# Reading a nanobody interface on the thioesterase THEM4

An arginine sits amid the strands that form this site on acyl-coenzyme A thioesterase THEM4 from Nitrospirota. Its long side chain offers a binder both a positive charge and a surface to lie against.

Target sequence: MQLRDNQRCYVCGKKNPHGLAVDFVISSETRSIRATFIPSDRHQGYEGIVHGGILSSLLDEAMAKLAFTLGIPAVTAEMTVKFKTPASPGDELTLSGRLIHETHRLIQAEAKIERGPVTIAEAKGKLLRMQS

Starting nanobody: EVQLQASGGGFVQPGGSLRLSCAASGSSISNFFMGWFRQAPGKEREFVSAIGSIRSPKSYYADSVKGRFTISRDNSKNTVYLQMNSLRAEDTATYYCAPSFSSWDTTPGAYWGQGTQVTVSS

The two are predicted to dock like this:
């Protein structure tokens, strides 16, 4: 199965009018990815609290987009998210991702979301390499 | 892919000043949180200062540099600056910039470009 980016990804797709439109920068040398995202009130779950699903989608995308951009076609098979501190609309969030370990079929990755020095959420992911 | 080039380092006496620049190419950094980190020989890379994107330009400082260092950005030049005043011997390090506040930028191999050397000595 060959993975294709049609720019309609919910998180980073520039052609998805209902998505988050997050810009990412990637370092191939350090195998790292970064983004900044400021949620609005449309991203909340309970009043004044960013929905955990929004945070989870950011975390997943950081890991998956990093792998894809580095030439590793993979899809998320498992992700464990720990929510440490609530985020609110208007918070300036930084998103970080990195690849930890690769085997022939499995990629282990990590991601986290921070507000300044405060950790908002963190994830560990297992991505399944697709055959090409 | 973004390239970040830190510059403006040099040799300076204690109490002196330097201004570091972090110029970006390949992508605009105006919508990104930007940070400065430093690494002395034999030590782990540590957080120095950070500034939010143009939409939320809040500044952050490590306790060891508060009151002495000032971070700023000029988005028309795609550049972030670190004004370092009242320099001390313990500020001697290679300084790096990154599009992150993340503590992961203190891990070996988490570089976003070449750093610039600052040496403070009598």
């Amino acid at each position: 199965m060959q993975l294709r980016d049609n720019q309609r990804c919910y998180v980073c797709g520039k052609k998805n009018p209902h998505g988050l439109a997050v810009d990412f920068v990637i370092s191939s040398e350090t195998r790292s990815i970064r983004a900044t995202f400021i949620p609005s009130d449309r991203h909340q779950g309970y009043e004044g609290i960013v929905h955990g699903g929004i945070l989870s989608s950011l975390l997943d995308e950081a890991m998956a987009k990093l792998a894809f951009t580095l030439g590793i076609p993979a899809v998320t098979a498992e992700m464990t998210v720990k929510f440490k501190t609530p985020a609110s609309p208007g918070d300036e969030l930084t998103l970080s991702g990195r690849l930890i370990h690769e085997t022939h079929r499995l990629i282990q990755a990590e991601a986290k979301i921070e507000r300044g020095p405060v950790t908002i959420a963190e994830a560990k992911g297992k991505l399944l390499r697709m055959q090409s | 892919e973004v390239q970040l080039q830190a510059s403006g380092g040099g040799f300076v006496q204690p109490g002196g000043s330097l201004r570091l620049s972090c110029a970006a190419s390949g992508s605009s950094i105006s919508n990104f949180f930007m940070g400065w980190f430093r690494q002395a020989p034999g030590k782990e890379r540590e957080f120095v200062s950070a500034i939010g994107s143009i939409r939320s330009p809040k500044s952050y400082y490590a306790d060891s540099v508060k009151g002495r260092f000032t971070i700023s950005r000029d988005n028309s030049k795609n550049t972030v600056y670190l004004q370092m005043n009242s320099l001390r011997a313990e500020d001697t390090a290679t300084y790096y910039c990154a599009p992150s506040f993340s503590s992961w930028d203190t891990t070996p191999g988490a570089y976003w470009g070449q750093g610039t050397q600052v040496t403070v000595s009598s």

That arginine is target R34, and it begins in contact with the binder's P99, S100, D105 and W112. Numbering runs sequentially along each chain, with no antibody scheme. Every structure and every effect on binding here comes from computer prediction, not experiment.

Each mutant is compared with the baseline, the best design so far. Edits always name binder residues, and because they come in pairs, their separate roles can only be inferred.

## The CDR loops along the strands

Mutant 1. In CDR3, S100 hydrogen-bonds to and rests against target R34, while G109 grazes target T30. What follows from S100L with G109K?

Result: Predicted binding is sharply reduced, and the model finds no convincing pose. Leucine may crowd R34 while giving up a hydrogen bond, though the new lysine could also be responsible.

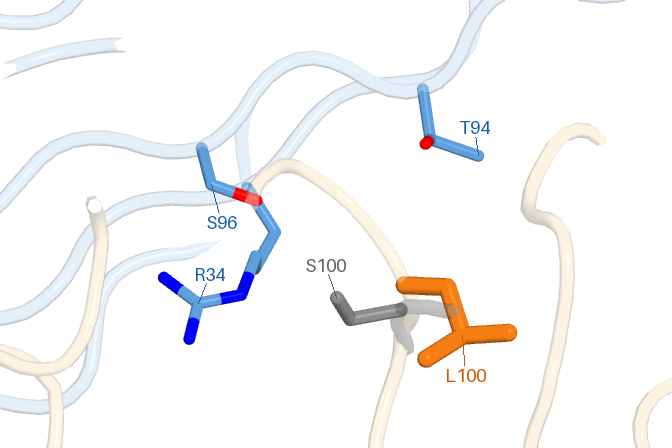
S100L is laid onto the baseline pose beside target R34, T94 and S96, with the old side chain gray, the new one orange and target residues blue. Each close-up shows one of several predicted models, with close polar atoms joined by dashes; only those that persist from model to model count as bonds in the text.

Mutant 2. F33 in CDR1 lies against target E92 and T94, and its backbone hydrogen-bonds to target T36. A110 in CDR3 only brushes target T30. How does F33N with A110N fare?

Result: The pair is predicted to be very damaging, and the binder's placement becomes uncertain. Both edits make a nonpolar side chain polar, and lost packing at position 33 is one plausible cost.

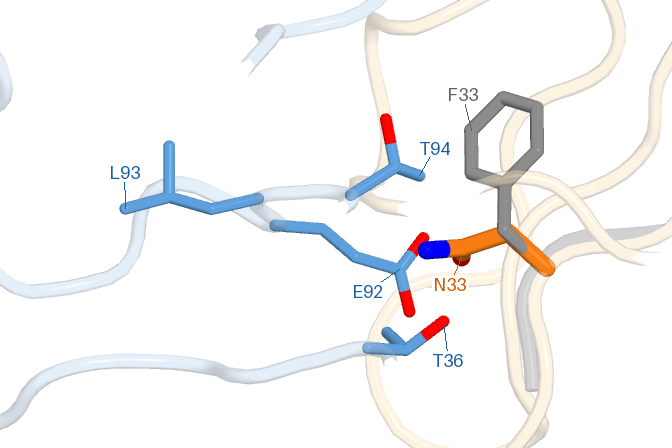
F33N is overlaid on the baseline pose near target T36, E92 and T94.

Mutant 3. F32 in CDR1 nestles against target D23, F24, V25 and A35. S53 in CDR2 hydrogen-bonds to target E92 through both backbone and side chain. What do F32W and S53L do?

Result: They are predicted to diminish binding greatly. No reliable pose emerges, perhaps because one or both of the larger side chains cannot fit.

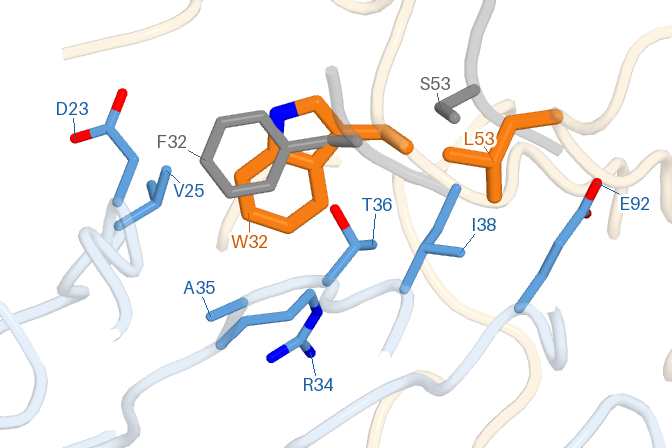
F32W and S53L are shown with target D23, V25, A35 and E92.

Mutant 4. W104 in CDR3 covers a target patch formed by S96, G97, R98, E110, A111 and K112, while binder F33 meets target T36, E92 and T94. What is the effect of F33V with W104F?

Result: Predicted binding is improved, and this becomes the baseline. V33 keeps the backbone bond and the packing, so a ring seems unnecessary there. F104 covers the same patch as tryptophan, where target G97, having no side chain, probably leaves room for a flat ring. The largely unchanged contacts do not explain the gain.

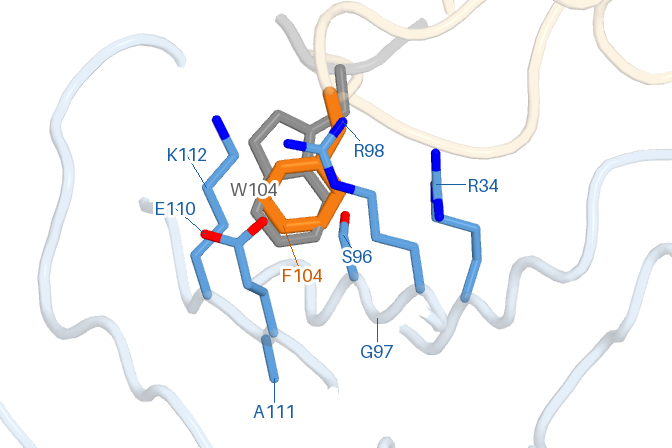
W104F is shown against target S96, G97, R98, E110, A111 and K112.

## Polar contacts around the site

Mutant 5. N31 in CDR1 has only glancing contact with target D23 and T36, and S102 in CDR3 hydrogen-bonds to target E114. How does the interface respond to N31K with S102T?

Result: This mutant is predicted to diminish binding. K31 gains a salt bridge to target D23, but T102 trades the E114 bond for packing against target R34 and S96. An exposed salt bridge often contributes little and may not repay that loss.

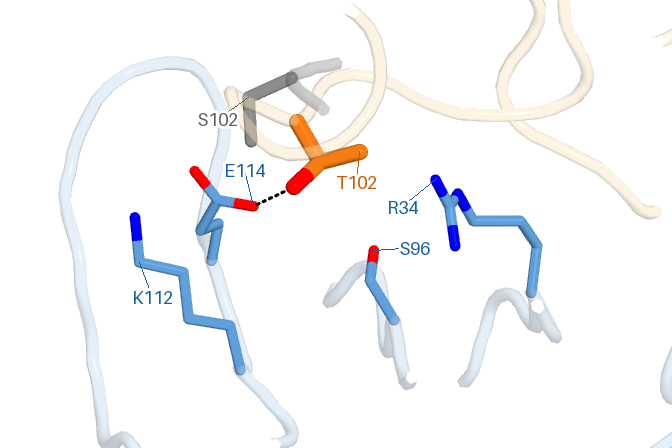
S102T is shown among target R34, S96, K112 and E114.

Mutant 6. R55 in CDR2 leans on target I38, and T106 in CDR3 has no lasting target contact. Where do R55K and T106S lead?

Result: The edits are predicted to boost binding, and both enter the baseline. K55 still leans on I38. S106 now hydrogen-bonds with the backbone of target T30, R31 and L99, uses its own backbone to bond to target S32, and packs against R31 and L99. Binder V2 also gains a backbone bond with target I26. Shedding threonine's methyl group may let CDR3 settle closer, although K55 could contribute.

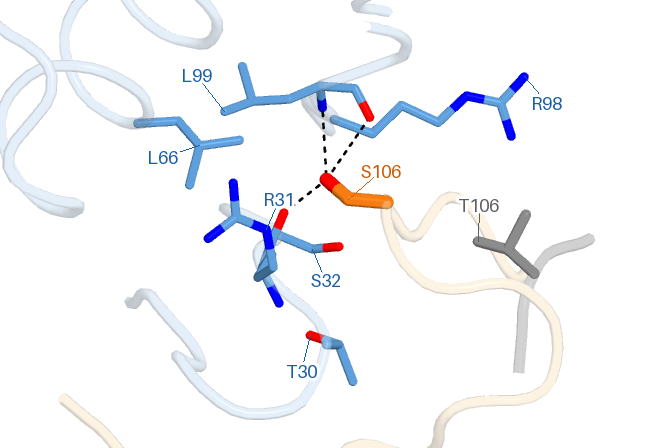
T106S is shown near target T30, R31, S32 and L99, with the earlier binder laid onto the new pose.

Mutant 7. F101 in CDR3 rests on target T94 and G116, and S106 holds its hydrogen bonds around target T30 to S32 and L99. What happens with F101Y and S106D?

Result: Predicted binding is reduced. Y101 keeps its packing and adds a hydrogen bond to target E92, but D106 loses the serine's network and merely skims target R98. Aspartate normally cannot donate a side-chain hydrogen bond to a backbone carbonyl, which makes it the likelier cause.

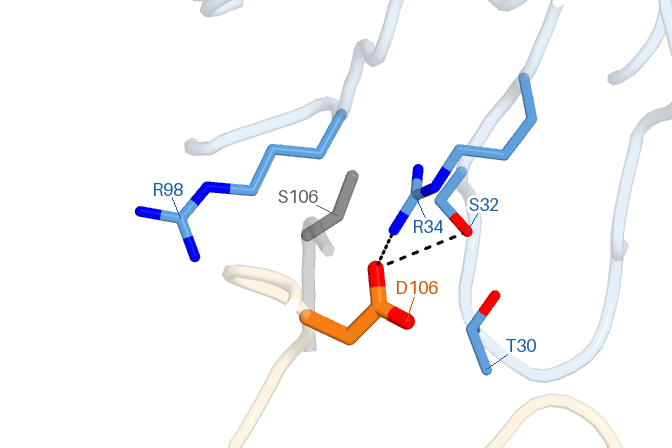
S106D is shown near target T30, S32, R34 and R98, with the earlier binder laid onto the new pose.

## The patch around target G97

Mutant 8. Binder S102 hydrogen-bonds to target K112 and E114. F104 covers the G97 patch, and its backbone bonds to target R34. How do S102R and F104W compare with the baseline?

Result: Together they are predicted to be highly damaging. R102 forms a salt bridge with E114 and reaches target P117, but loses the K112 bond. W104 covers the patch without the backbone bond to R34. Tryptophan fitted here in the starting design, so the trouble may lie partly with arginine, or with two bulky residues sharing one loop.

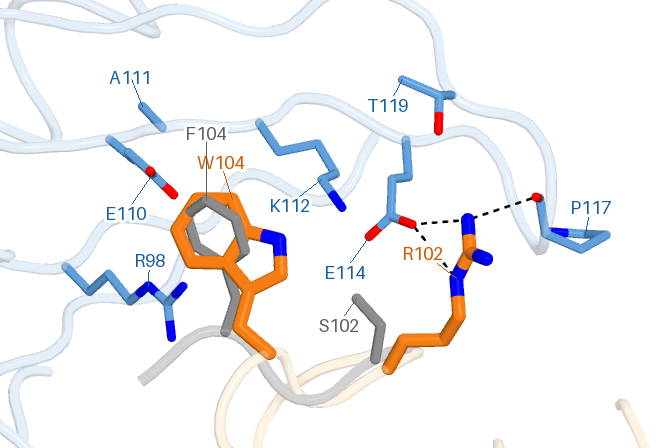
F104W and S102R are shown with target R98, E110, K112, E114 and P117.

Mutant 9. Binder S53 bonds to target E92, and F104 spans the G97 patch. What comes of S53A with F104L?

Result: Predicted binding falls steeply. A53 keeps only the backbone bond to E92. L104 still touches target S96, G97 and E110, but loses R98, A111, K112 and the backbone bond to R34. Binder E1 also lets go of target S28. A branched side chain probably covers this surface less well than a ring.

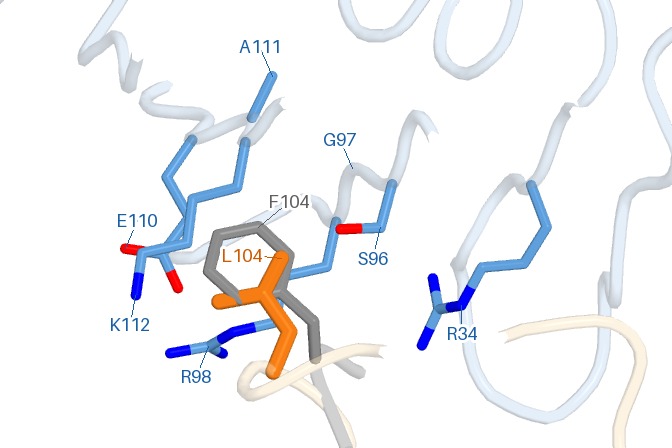
F104L is shown over target S96, G97 and E110, with R34, R98, A111 and K112 nearby.

Mutant 10. Binder K55 lies along target I38, while F104 occupies the G97 patch. What is the outcome of K55M with F104I?

Result: A large loss of binding is predicted, with no trustworthy pose. Methionine should be able to pack on isoleucine, so suspicion falls on I104, which branches close to the backbone and has no flat face.

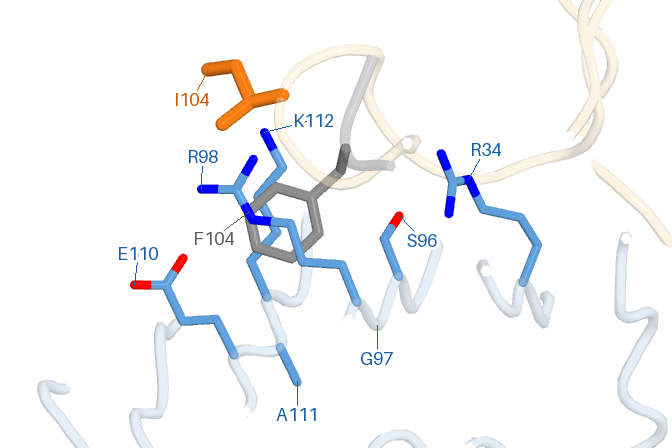
F104I is laid onto the baseline pose near target R34, G97, R98 and K112.

Mutant 11. Binder F32 sits against target D23 to V25 and A35, and F104 against the G97 patch. How does F32S with F104P perform?

Result: The combination is predicted to be severely damaging, and the model cannot place the binder with confidence. Two aromatic contacts disappear at once, and proline also constrains the loop and lacks a backbone NH. Either edit might be enough.

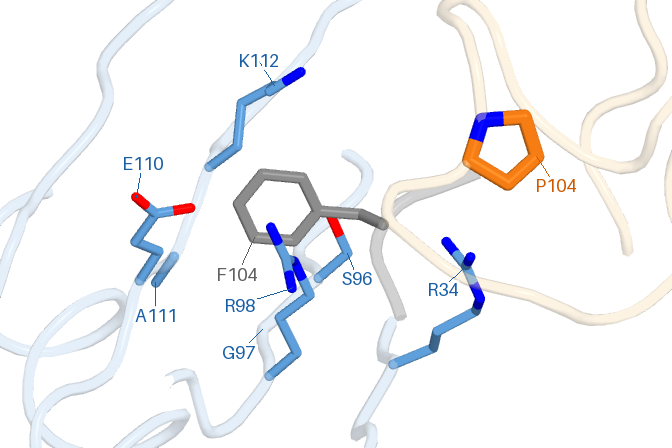
F104P is shown with target R34, S96, G97, R98 and K112.

## Contacts near target E92 and V25

Mutant 12. Binder S53 bonds to target E92 by backbone and hydroxyl, while S103 in CDR3 hardly reaches target R34. What do S53G and S103D bring?

Result: Predicted binding is essentially unchanged, and the baseline stays. G53 retains the backbone bond, D103 finds no steady partner, and a few contacts elsewhere lapse, including binder F32 with target F24. The S53 hydroxyl thus looks dispensable, which points toward F104L as the main cost in mutant 9.

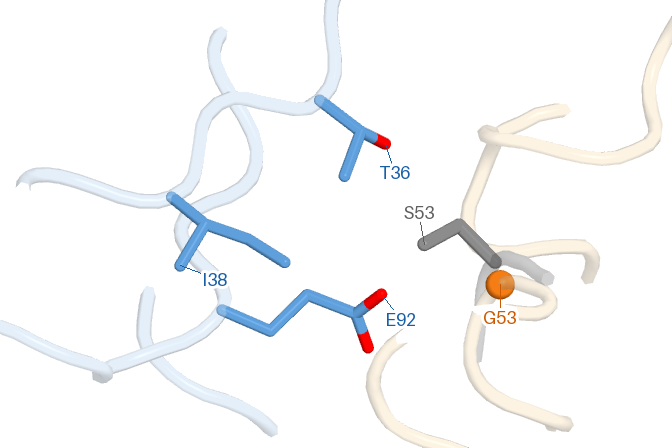
S53G is shown beside target T36, I38 and E92.

Mutant 13. Binder F32 contacts target D23 to V25 and A35, and F104 lies over target G97 and its neighbors. What is the effect of F32M with F104Y?

Result: Predicted binding is greatly reduced, without a dependable pose. Flexible methionine may replace a rigid ring poorly, or tyrosine's hydroxyl may be hard to accommodate. This pair cannot separate the two explanations.

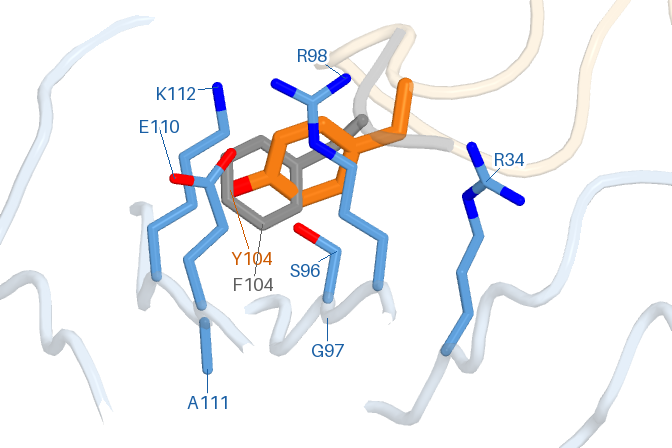
F104Y is shown with target S96, G97, R98, E110, A111 and K112.

Mutant 14. Binder Y111, at the end of CDR3, lightly touches target E29 and T30, while F32 packs beside target V25. How does F32V with Y111T fare?

Result: It is predicted to diminish binding substantially. Neither new residue holds a steady contact, and the pose shifts: binder E1 leaves target S28, and binder F47 meets target P117. Valine is probably too short to fill the ring's place, though Y111 may also help shape CDR3.

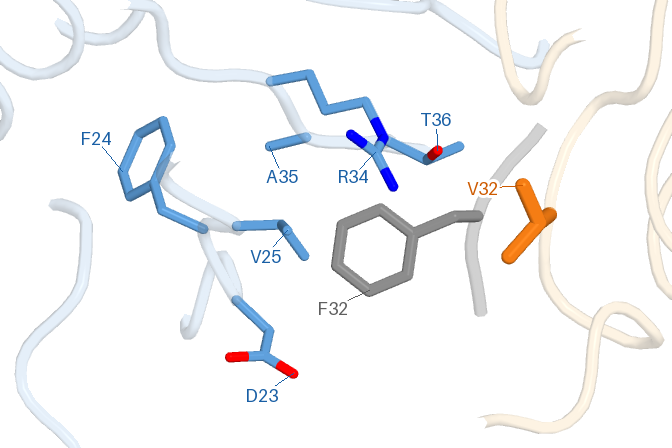
F32V is shown near target D23, F24, V25 and A35.

Mutant 15. With the same baseline contacts, F32 at target V25 and Y111 near target T30, what follows from F32Y and Y111G?

Result: These edits are predicted to be strongly damaging, leaving the pose unresolved. The added hydroxyl may not fit near target D23 and F24, or glycine may loosen CDR3. Each replacement of F32 has had a partner edit, but their shared outcome suggests a close fit for phenylalanine.

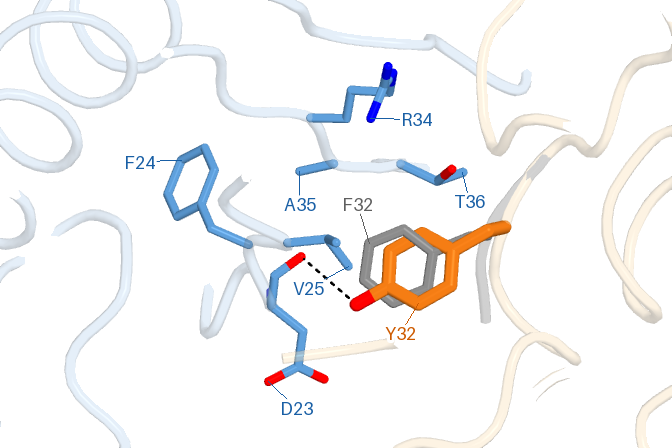
F32Y is shown with target D23, F24, V25 and A35.

## CDR2 and the loop beside target R34

Mutant 16. S56 in CDR2 touches target E92, and S100 in CDR3 rests on target R34. What do S56R and S100G do?

Result: The pair is predicted to be advantageous and becomes the baseline. R56 packs against target I38 and E92 and hydrogen-bonds to the backbone of target G90. G100 only grazes target T94, but binder P99 and S102 gain backbone hydrogen bonds to R34. Arginine's reach may help, and glycine may let CDR3 draw closer, consistent with the predicted loss in the mutant carrying L100.

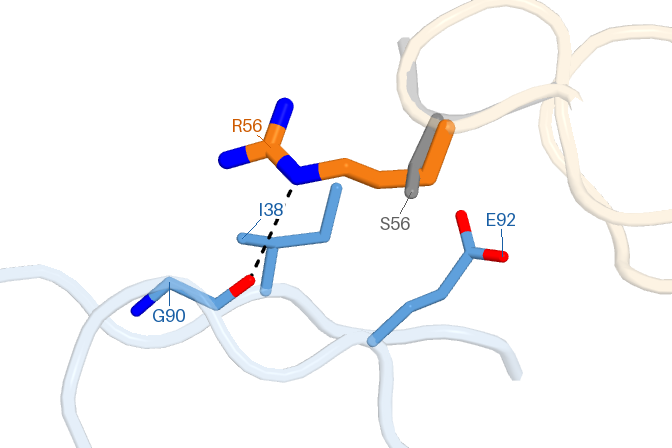
S56R is shown with target I38, G90 and E92.

Mutant 17. Binder S53 bonds to target E92. S102 bonds to target K112 and E114 and, through its backbone, to R34. How does S53T with S102R turn out?

Result: Predicted binding is reduced, so the baseline stands. T53 keeps its bonds and adds packing on E92. R102 again pairs with E114 and reaches target P117, but gives up K112 and R34. Binder F104 also loses its backbone bond to R34, and S106 its bond to target S32. The long side chain probably displaces the loop.

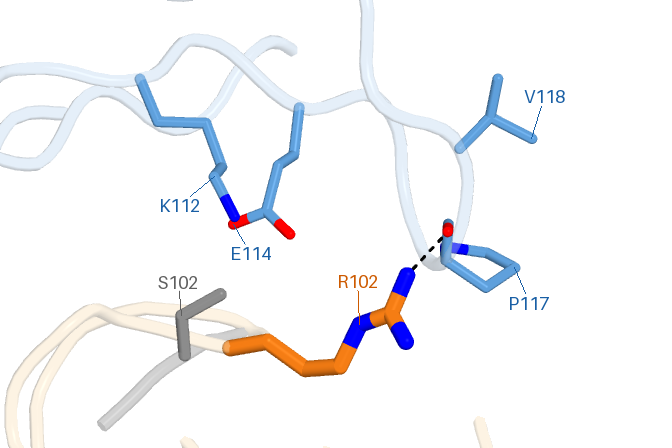
S102R is shown among target K112, E114, P117 and V118.

## The whole interface

The best design is mutant 16, carrying F33V, R55K, S56R, S100G, W104F and T106S. Its predicted binding is much improved over the start, and its interface is modelled with confidence.

Final nanobody: EVQLQASGGGFVQPGGSLRLSCAASGSSISNFVMGWFRQAPGKEREFVSAIGSIKRPKSYYADSVKGRFTISRDNSKNTVYLQMNSLRAEDTATYYCAPGFSSFDSTPGAYWGQGTQVTVSS

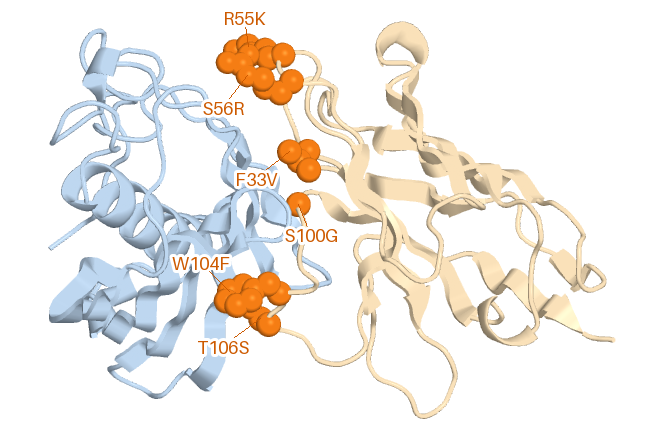
The final complex has the target in pale blue, the binder in pale orange and the side chains that differ from the start as orange spheres.

The predictions favor phenylalanine at binder positions 32 and 104, one against target D23 to V25 and A35, the other over the G97 patch. They also favor a CDR3 that hugs target R34, with backbone bonds from P99, S102 and F104, a salt bridge from D105 and glycine at 100. Small hydroxyl side chains suit 102, facing target K112 and E114, and 106, facing the backbone around target R31 and L99. Framework V2 and W112 add packing on target V25.

Near target I38 and E92, the favored design has a compact nonpolar residue at 33, a small one at 53, and long side chains at 55 and 56, lysine and arginine.

With the caution that every edit had a partner, the predictions argue against replacing F32, putting aliphatic residues, proline or tyrosine at 104, adding bulk at 100 or 102, and placing aspartate at 106. They also discourage gaining a salt bridge at the expense of CDR3's existing hydrogen bonds.